The binder covers a largely helical surface of the target, a bacterial DUF721 domain-containing protein. One stretch of this surface is rich in phenylalanine, with a glutamine and a lysine at its margins. Beside it lie a second helical segment, the loop that follows it, and tyrosines from the target's strands.

Target sequence: MSRPKYRSEEKPLSSAAASVFSPFMRQFRKFTAMKHFLALLPQELDGLAAPYDVRLARNEGGADLNTLFVYAASPTVATVLRQRSRRLVADVNAKLPVELLEELHIEVVNPARVEQQLNILAVSPD

The starting design is a 64-residue minibinder with two helices joined by a loop: SSSEERAELRRALESMYEDLEWIIERLRRMEEAGDERMDPEEIRELIRMFSRMARKVKEALEAL

Predicted complex (target, then binder):
């Protein structure tokens, strides 16, 4: 019986290269996943949702899932995100060199918190 | 061909450099904002790590 593509997340490298390169690639993939999620948000959710973290499974047989964490400005926004979660995950993964994410975690927060997070994520204004 | 392979490598390095610059800018904004989710020293360590990689990628691009 095959399990989800859990192990395809990181391809094997030589032992020495893996030990030096893996921490960088882990952090790089987390940030680029958030970047792509932000770019792929539906226009109707613009300003109403923001990625804030990615947590990657580390257990060699564990049940933990690679998860993108998202603030939502209201329960209505959270419902829309949950309804579209499989598509959003697939779309972000399509932008990455490897399939990384398995689920979204949606947290409803004050709209000001969403705006604060989006200000951190925005490219430099003029 | 060798020319096509060089062009593909250039595009990949340019894409990676752009991502690294984006990440470094986000980390600087997190540091300025005093993001409570992450220790300031941890943020600075990440900035150093990503900046070293960005420098190496830029040097590789210049060598192509």
């Amino acid at each position: 019986m095959s399990r989800p593509k859990y192990r395809s997340e990181e391809k094997p490298l030589s032992s020495a290269a893996a030990s030096v390169f893996s921490p960088f690639m882990r952090q790089f993939r987390k940030f680029t996943a958030m970047k792509h999620f932000l770019a792929l948000l539906p226009q109707e959710l613009d300003g109403l949702a923001a990625p804030y973290d990615v947590r990657l499974a580390r257990n060699e047989g564990g049940a933990d899932l690679n998860t993108l964490f998202v603030y939502a400005a209201s329960p209505t926004v959270a419902t829309v995100l949950r309804q579209r979660s499989r598509r959003l995950v697939a779309d972000v993964n399509a932008k990455l060199p490897v399939e990384l994410l398995e689920e979204l975690h949606i947290e409803v927060v004050n709209p000001a918190r969403v705006e604060q997070q989006l200000n951190i994520l925005a490219v430099s204004p003029d | 061909s060798s020319s096509e392979e060089r062009a593909e490598l250039r595009r990949a390095l340019e894409s990676m450099y752009e991502d690294l610059e984006w990440i470094i800018e986000r980390l600087r904004r997190m540091e300025e904002a005093g993001d409570e989710r992450m220790d300031p020293e941890e943020i600075r360590e990440l900035i150093r790590m990503f900046s070293r990689m960005a420098r190496k990628v830029k040097e590789a691009l210049e060598a192509l």

All structures and binding effects described here are computational predictions, not measurements. Each mutant carries one replacement in the binder and is compared with the parent, the best design up to that point.

## Mutant F50H

The F50H variant is predicted to bind much more weakly than the parent. In the binder's second helix, F50 rests against target F24, Q27 and F28. With histidine there, the binder cannot be placed reliably on the target. Histidine keeps a ring but is smaller and more polar, which probably suits the phenylalanine patch poorly. F50 stays.

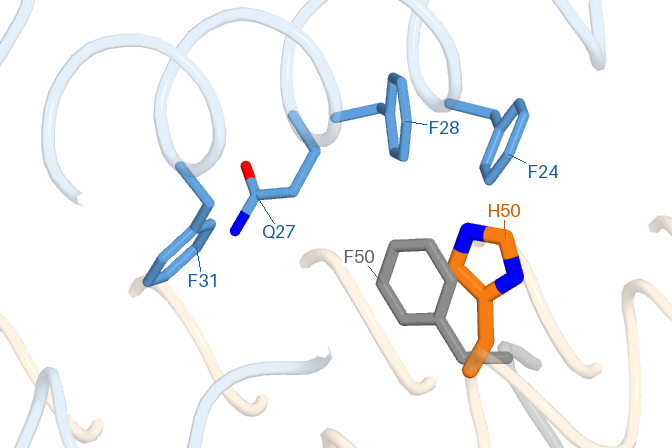
F50H near target F24, Q27, F28 and F31, with the old side chain in gray, the new one in orange and target residues in blue. Throughout, dashed lines are the polar contacts of just the one model drawn; the text goes by what most predictions agree on, which may be fewer bonds.

## Mutant L27W

The expected effect of L27W is that binding gets much weaker. L27, in the binder's first helix, contacts target F31, whereas the mutant has no well-defined bound position. Tryptophan is also hydrophobic, but its large, rigid ring may not fit a space shaped around leucine. The parent is unchanged.

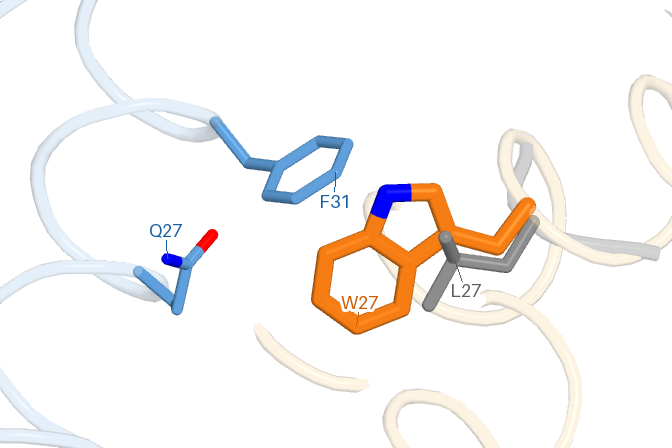
L27W, overlaid on the parent's pose, near target Q27 and F31.

## Mutant W22D

W22D is predicted to weaken the interaction with the target greatly. From the first helix, binder W22 spreads across target F31, K35 and L121, bridging both helical segments. No dependable complex emerges with aspartate. A short, charged side chain presumably cannot replace that broad nonpolar surface, even with a lysine nearby. W22 is retained.

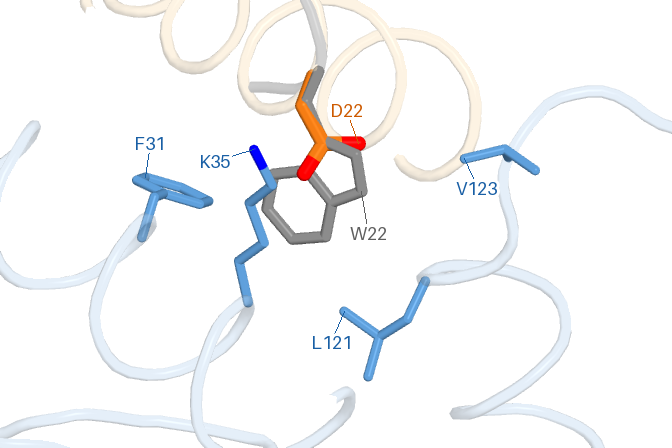
W22D, overlaid on the parent's pose, near target F31, K35, L121 and V123.

## Mutant L20Q

For the binder carrying L20Q, the modelled association is strongly disfavored relative to the parent. L20, in the first helix, lies against target F24 and F28, while the mutant's placement is uncertain. Glutamine is similar in size, but its amide would probably be buried among aromatic rings without good hydrogen-bond partners. The replacement is dropped.

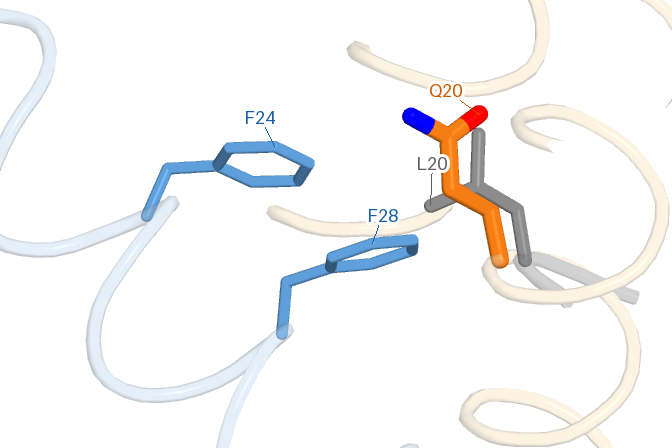
L20Q, overlaid on the parent's pose, near target F24 and F28.

## Mutant M53G

Following M53G, the complex shows greatly improved predicted binding. M53, in the binder's second helix, presses against target F24, and glycine only grazes that ring. The loss of contact does not itself explain a gain, and glycine usually destabilizes helices. One inference is that a long side chain crowds F24, and that removing it lets the binder sit better. This mutant becomes the parent.

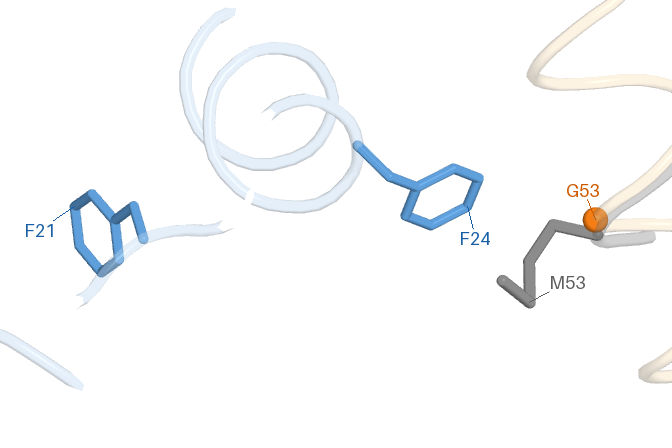
M53G near target F21 and F24.

## Mutant L27M

The L27M variant is expected to bind far more weakly than the parent. Methionine still reaches target F31, as leucine does, but binder F50 loses the contact it makes with F31 in the current parent. These small changes hardly account for so large an effect. Together with L27W, the result suggests that leucine's compact, branched shape matters beyond its hydrophobicity. L27 stays.

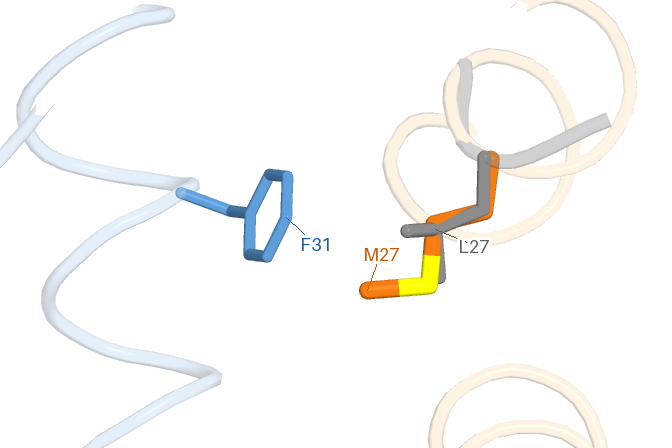
L27M beside target F31.

## Mutant I23V

The predicted effect of I23V is a large loss of binding. Binder I23 sits in the middle of the first helix against target F28 and F31, and the valine mutant finds no convincing bound arrangement. Valine is only one carbon smaller, so the fit here appears tight enough that a small cavity is costly. I23 is kept.

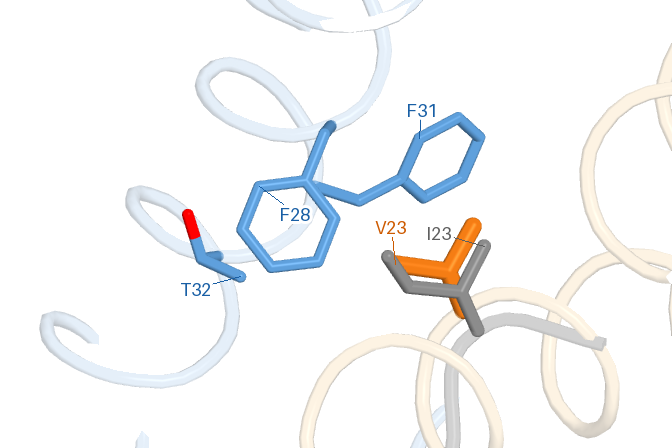
I23V, overlaid on the parent's pose, near target F28, F31 and T32.

## Mutant L27K

L27K is computed to weaken the interaction with the target severely. In place of the leucine contact with target F31, lysine yields no trustworthy model of the complex. It is long, unbranched and charged, so it probably both misses leucine's shape and is costly to bury. The parent again keeps L27.

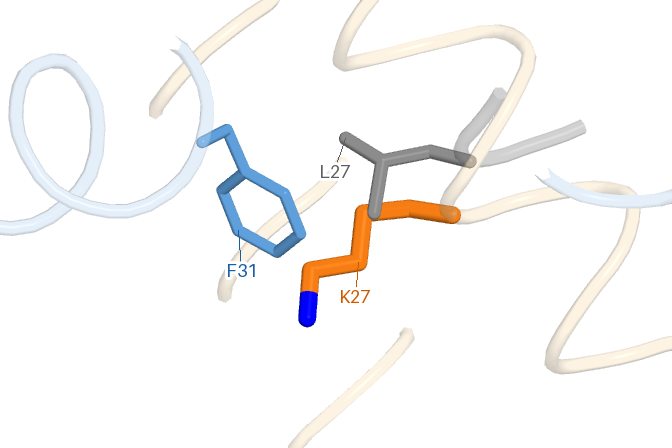
L27K beside target F31.

## Mutant D19Y

With D19Y, predicted association with the target is much less favorable than for the parent. D19, in the binder's first helix, touches target F28 and T32 and forms a salt bridge with target K35. The mutant's binding position is unresolved. Tyrosine removes the negative charge and adds bulk, and either change could be responsible. D19 remains.

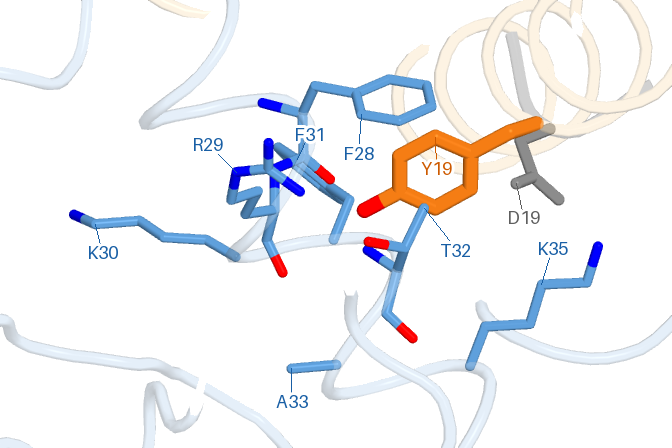
D19Y, overlaid on the parent's pose, near the target stretch from F28 to K35.

## Mutant L20I

Following L20I, the modelled complex shows improved binding. Isoleucine contacts target F24 and F28, just as leucine does. Elsewhere, binder M30 gains a contact with target F31 and binder R37 a hydrogen bond to the backbone of target Y52, while binder F50 loses its contact with F31. Unlike glutamine, isoleucine keeps the site nonpolar, and its different branching may seat the helix more favorably. L20I joins M53G in the parent.

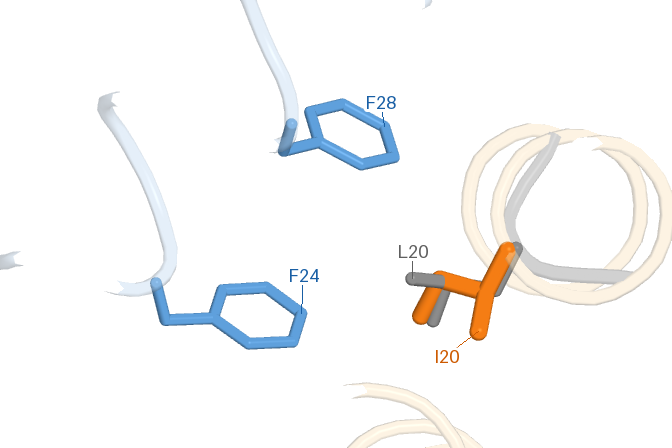
L20I near target F24 and F28, with the previous binder overlaid on the new pose.

## Mutant M16L

The M16L variant is predicted to show much weaker binding than the parent. In this parent, M16 of the first helix reaches both target F24 and F28. Leucine touches only F28, and a new contact between binder R26 and target F31 does not compensate. Methionine's longer, flexible chain seems to be what spans the rings. M16 is retained.

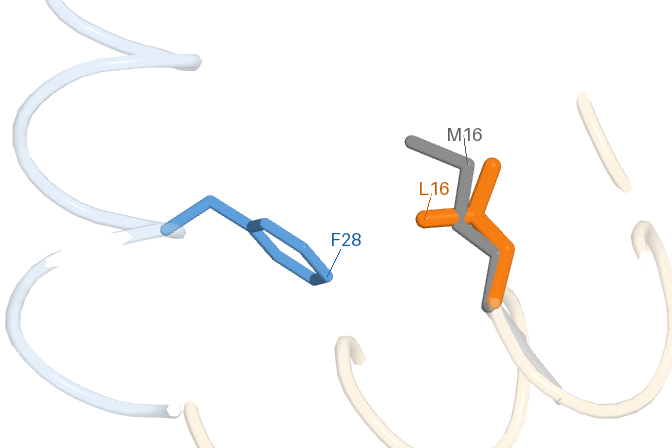
M16L beside target F28, with the parent overlaid on the mutant's pose.

## Mutant E4R

The expected effect of E4R is that binding gets neither stronger nor weaker. Near the start of the binder's first helix, neither glutamate nor arginine makes a lasting target contact, which probably explains why charge reversal is tolerated. Binder M16 gains a contact with target M25, and binder M30 loses its contact with target F31. The parent is unchanged.

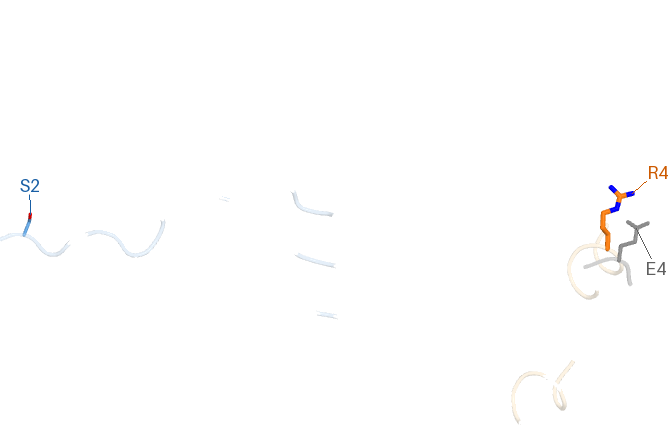
E4R with target S2.

## Mutant G53K

G53K is predicted to weaken the interaction with the target sharply. Lysine lies against target F24, which glycine only brushes, and binder R37 loses its hydrogen bond to the backbone of target Y52. Both lysine and methionine make more contact here than glycine yet fare much worse. This supports the inference that F24 needs room, with lysine's charge a possible added cost. G53 stays.

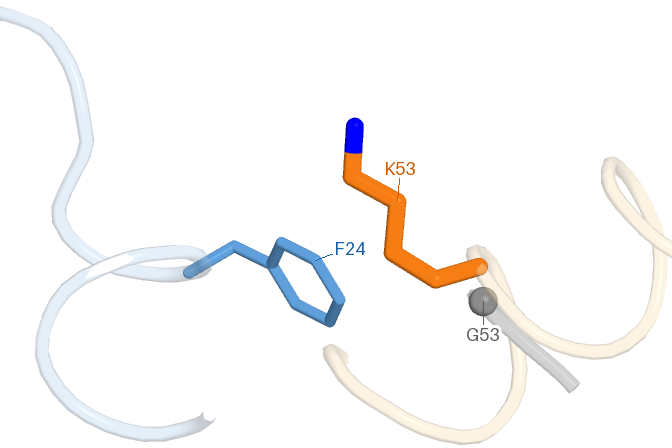
G53K beside target F24.

## Mutant R26A

For the binder carrying R26A, the computed association is favored over the parent. R26, in the first helix, hydrogen-bonds to the backbone of target I120 and A122 and leans on target L121. Alanine gives up those bonds and only skims I120 and L121, while binder R29 gains a hydrogen bond to the I120 backbone. The neighboring arginine may thus take over part of the role, as helix-favoring alanine relieves crowding. R26A is carried forward.

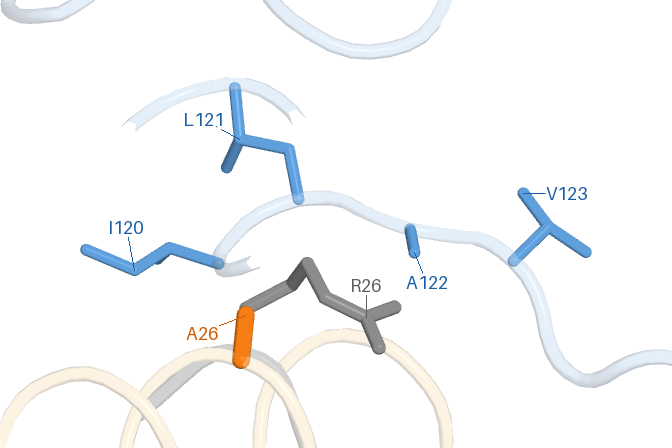
R26A near target I120, L121, A122 and V123.

## Mutant I24L

Following I24L, predicted binding is essentially unchanged. Position 24 of the binder's first helix has no persistent target contact with either side chain, so a conservative swap plausibly matters little. Binder F50 regains its contact with target F31, without evident benefit. The parent keeps I24.

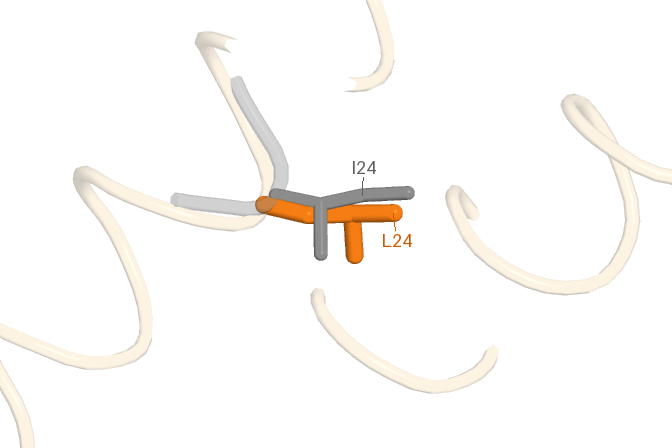
I24L, with no target residue close enough to be drawn.

## Mutant R37H

The R37H variant is expected to bind on par with the parent. From the binder's loop, R37 contacts target Y52 and hydrogen-bonds to target Y71, but also lies near the like-charged target R113. Histidine keeps only the Y52 contact. Losing the hydrogen bond and relieving the repulsion may roughly cancel. R37 stays.

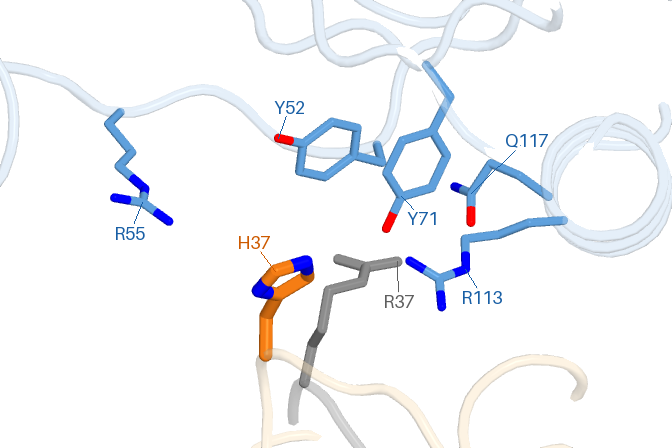
R37H near target Y52, R55, Y71, R113 and Q117.

## Mutant E25R

The computed effect of E25R is little change in binding. E25, in the binder's first helix, has no stable target contact, whereas arginine hydrogen-bonds to the backbone of target V123 and touches target P125. Binder R29 also gains a bond to the backbone of target S124, but binder R37 loses its bond to target Y71. The new contacts involve the target's possibly mobile tail and may be worth little. E25R is not adopted.

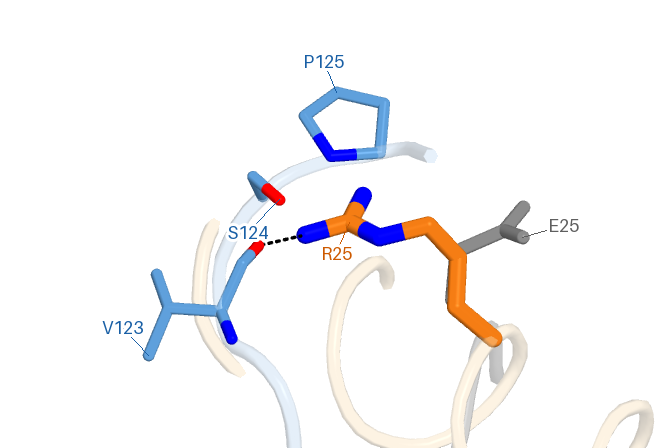
E25R near target V123, S124 and P125.

## Mutant A33E

A33E is predicted to weaken the interaction with the target drastically. At the end of the binder's first helix, A33 makes only glancing contact with target Q116 and I120. With glutamate, no reliable bound position is found. The light contact may conceal a narrow gap, where a larger, charged group would be forced against nonpolar I120. A33 is kept.

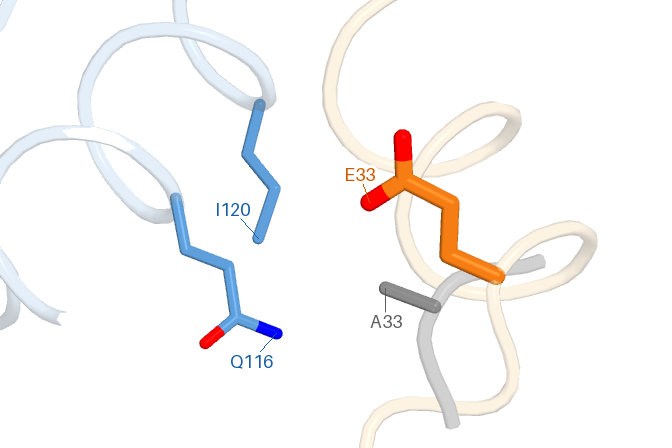
A33E, overlaid on the parent's pose, near target Q116 and I120.

## Mutant D35Y

For the binder carrying D35Y, the modelled association is on par with the parent. Binder loop residue D35 only skirts target R113, Q117 and I120. Tyrosine hydrogen-bonds to target Q117 and the backbone of target Y52, and rests against Q117 and I120. However, binder R37 now approaches the like-charged target R55, which may offset these gains. The parent stands.

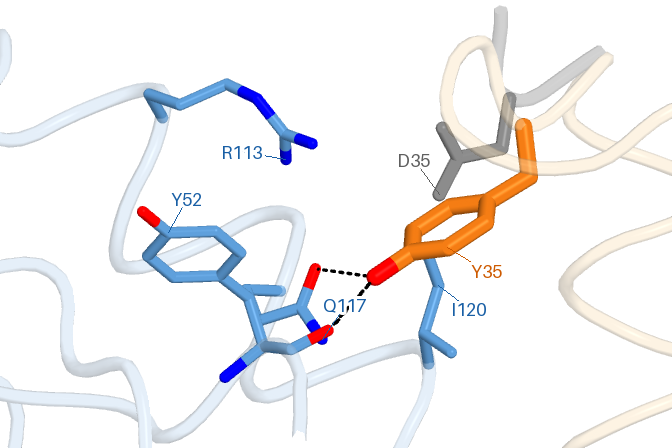
D35Y near target Y52, R113, Q117 and I120.

## The final design and the target's preferences

The best design combines M53G, L20I and R26A. It is predicted to bind far better than the starting design, and its interface is modelled with confidence.

Final sequence: SSSEERAELRRALESMYEDIEWIIEALRRMEEAGDERMDPEEIRELIRMFSRGARKVKEALEAL

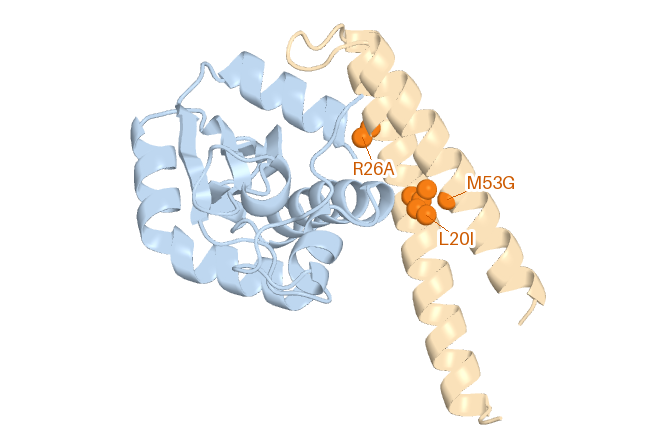
The whole final complex, with the target in pale blue, the binder in pale orange and side chains that differ from the start as orange spheres.

The predictions favor a closely fitted nonpolar face against target F24, F28 and F31. On the binder, this means methionine at 16, isoleucine at 20 and 23, leucine at 27 and phenylalanine at 50. Tryptophan at 22 links target F31 to L121, and aspartate at 19 pairs with target K35. Binder L46 and M49 against target Q27, M30 against target I120, and R29 bonded to the target backbone around I120 also line the interface, although none is tested by replacement.

Small residues are favored where the fit appears close: glycine at binder position 53, facing target F24, and alanine at 26 and 33, facing the region around target I120. Binder positions 4, 24, 25, 35 and 37 tolerate the replacements tried, but added contacts at this periphery bring no predicted gain. The changes to avoid are polar or charged groups in the nonpolar face, loss of the aspartate at 19, and long side chains at the close-fitting sites. Even conservative replacements are risky at 16, 23 and 27, where the predictions favor a particular shape as well as hydrophobicity.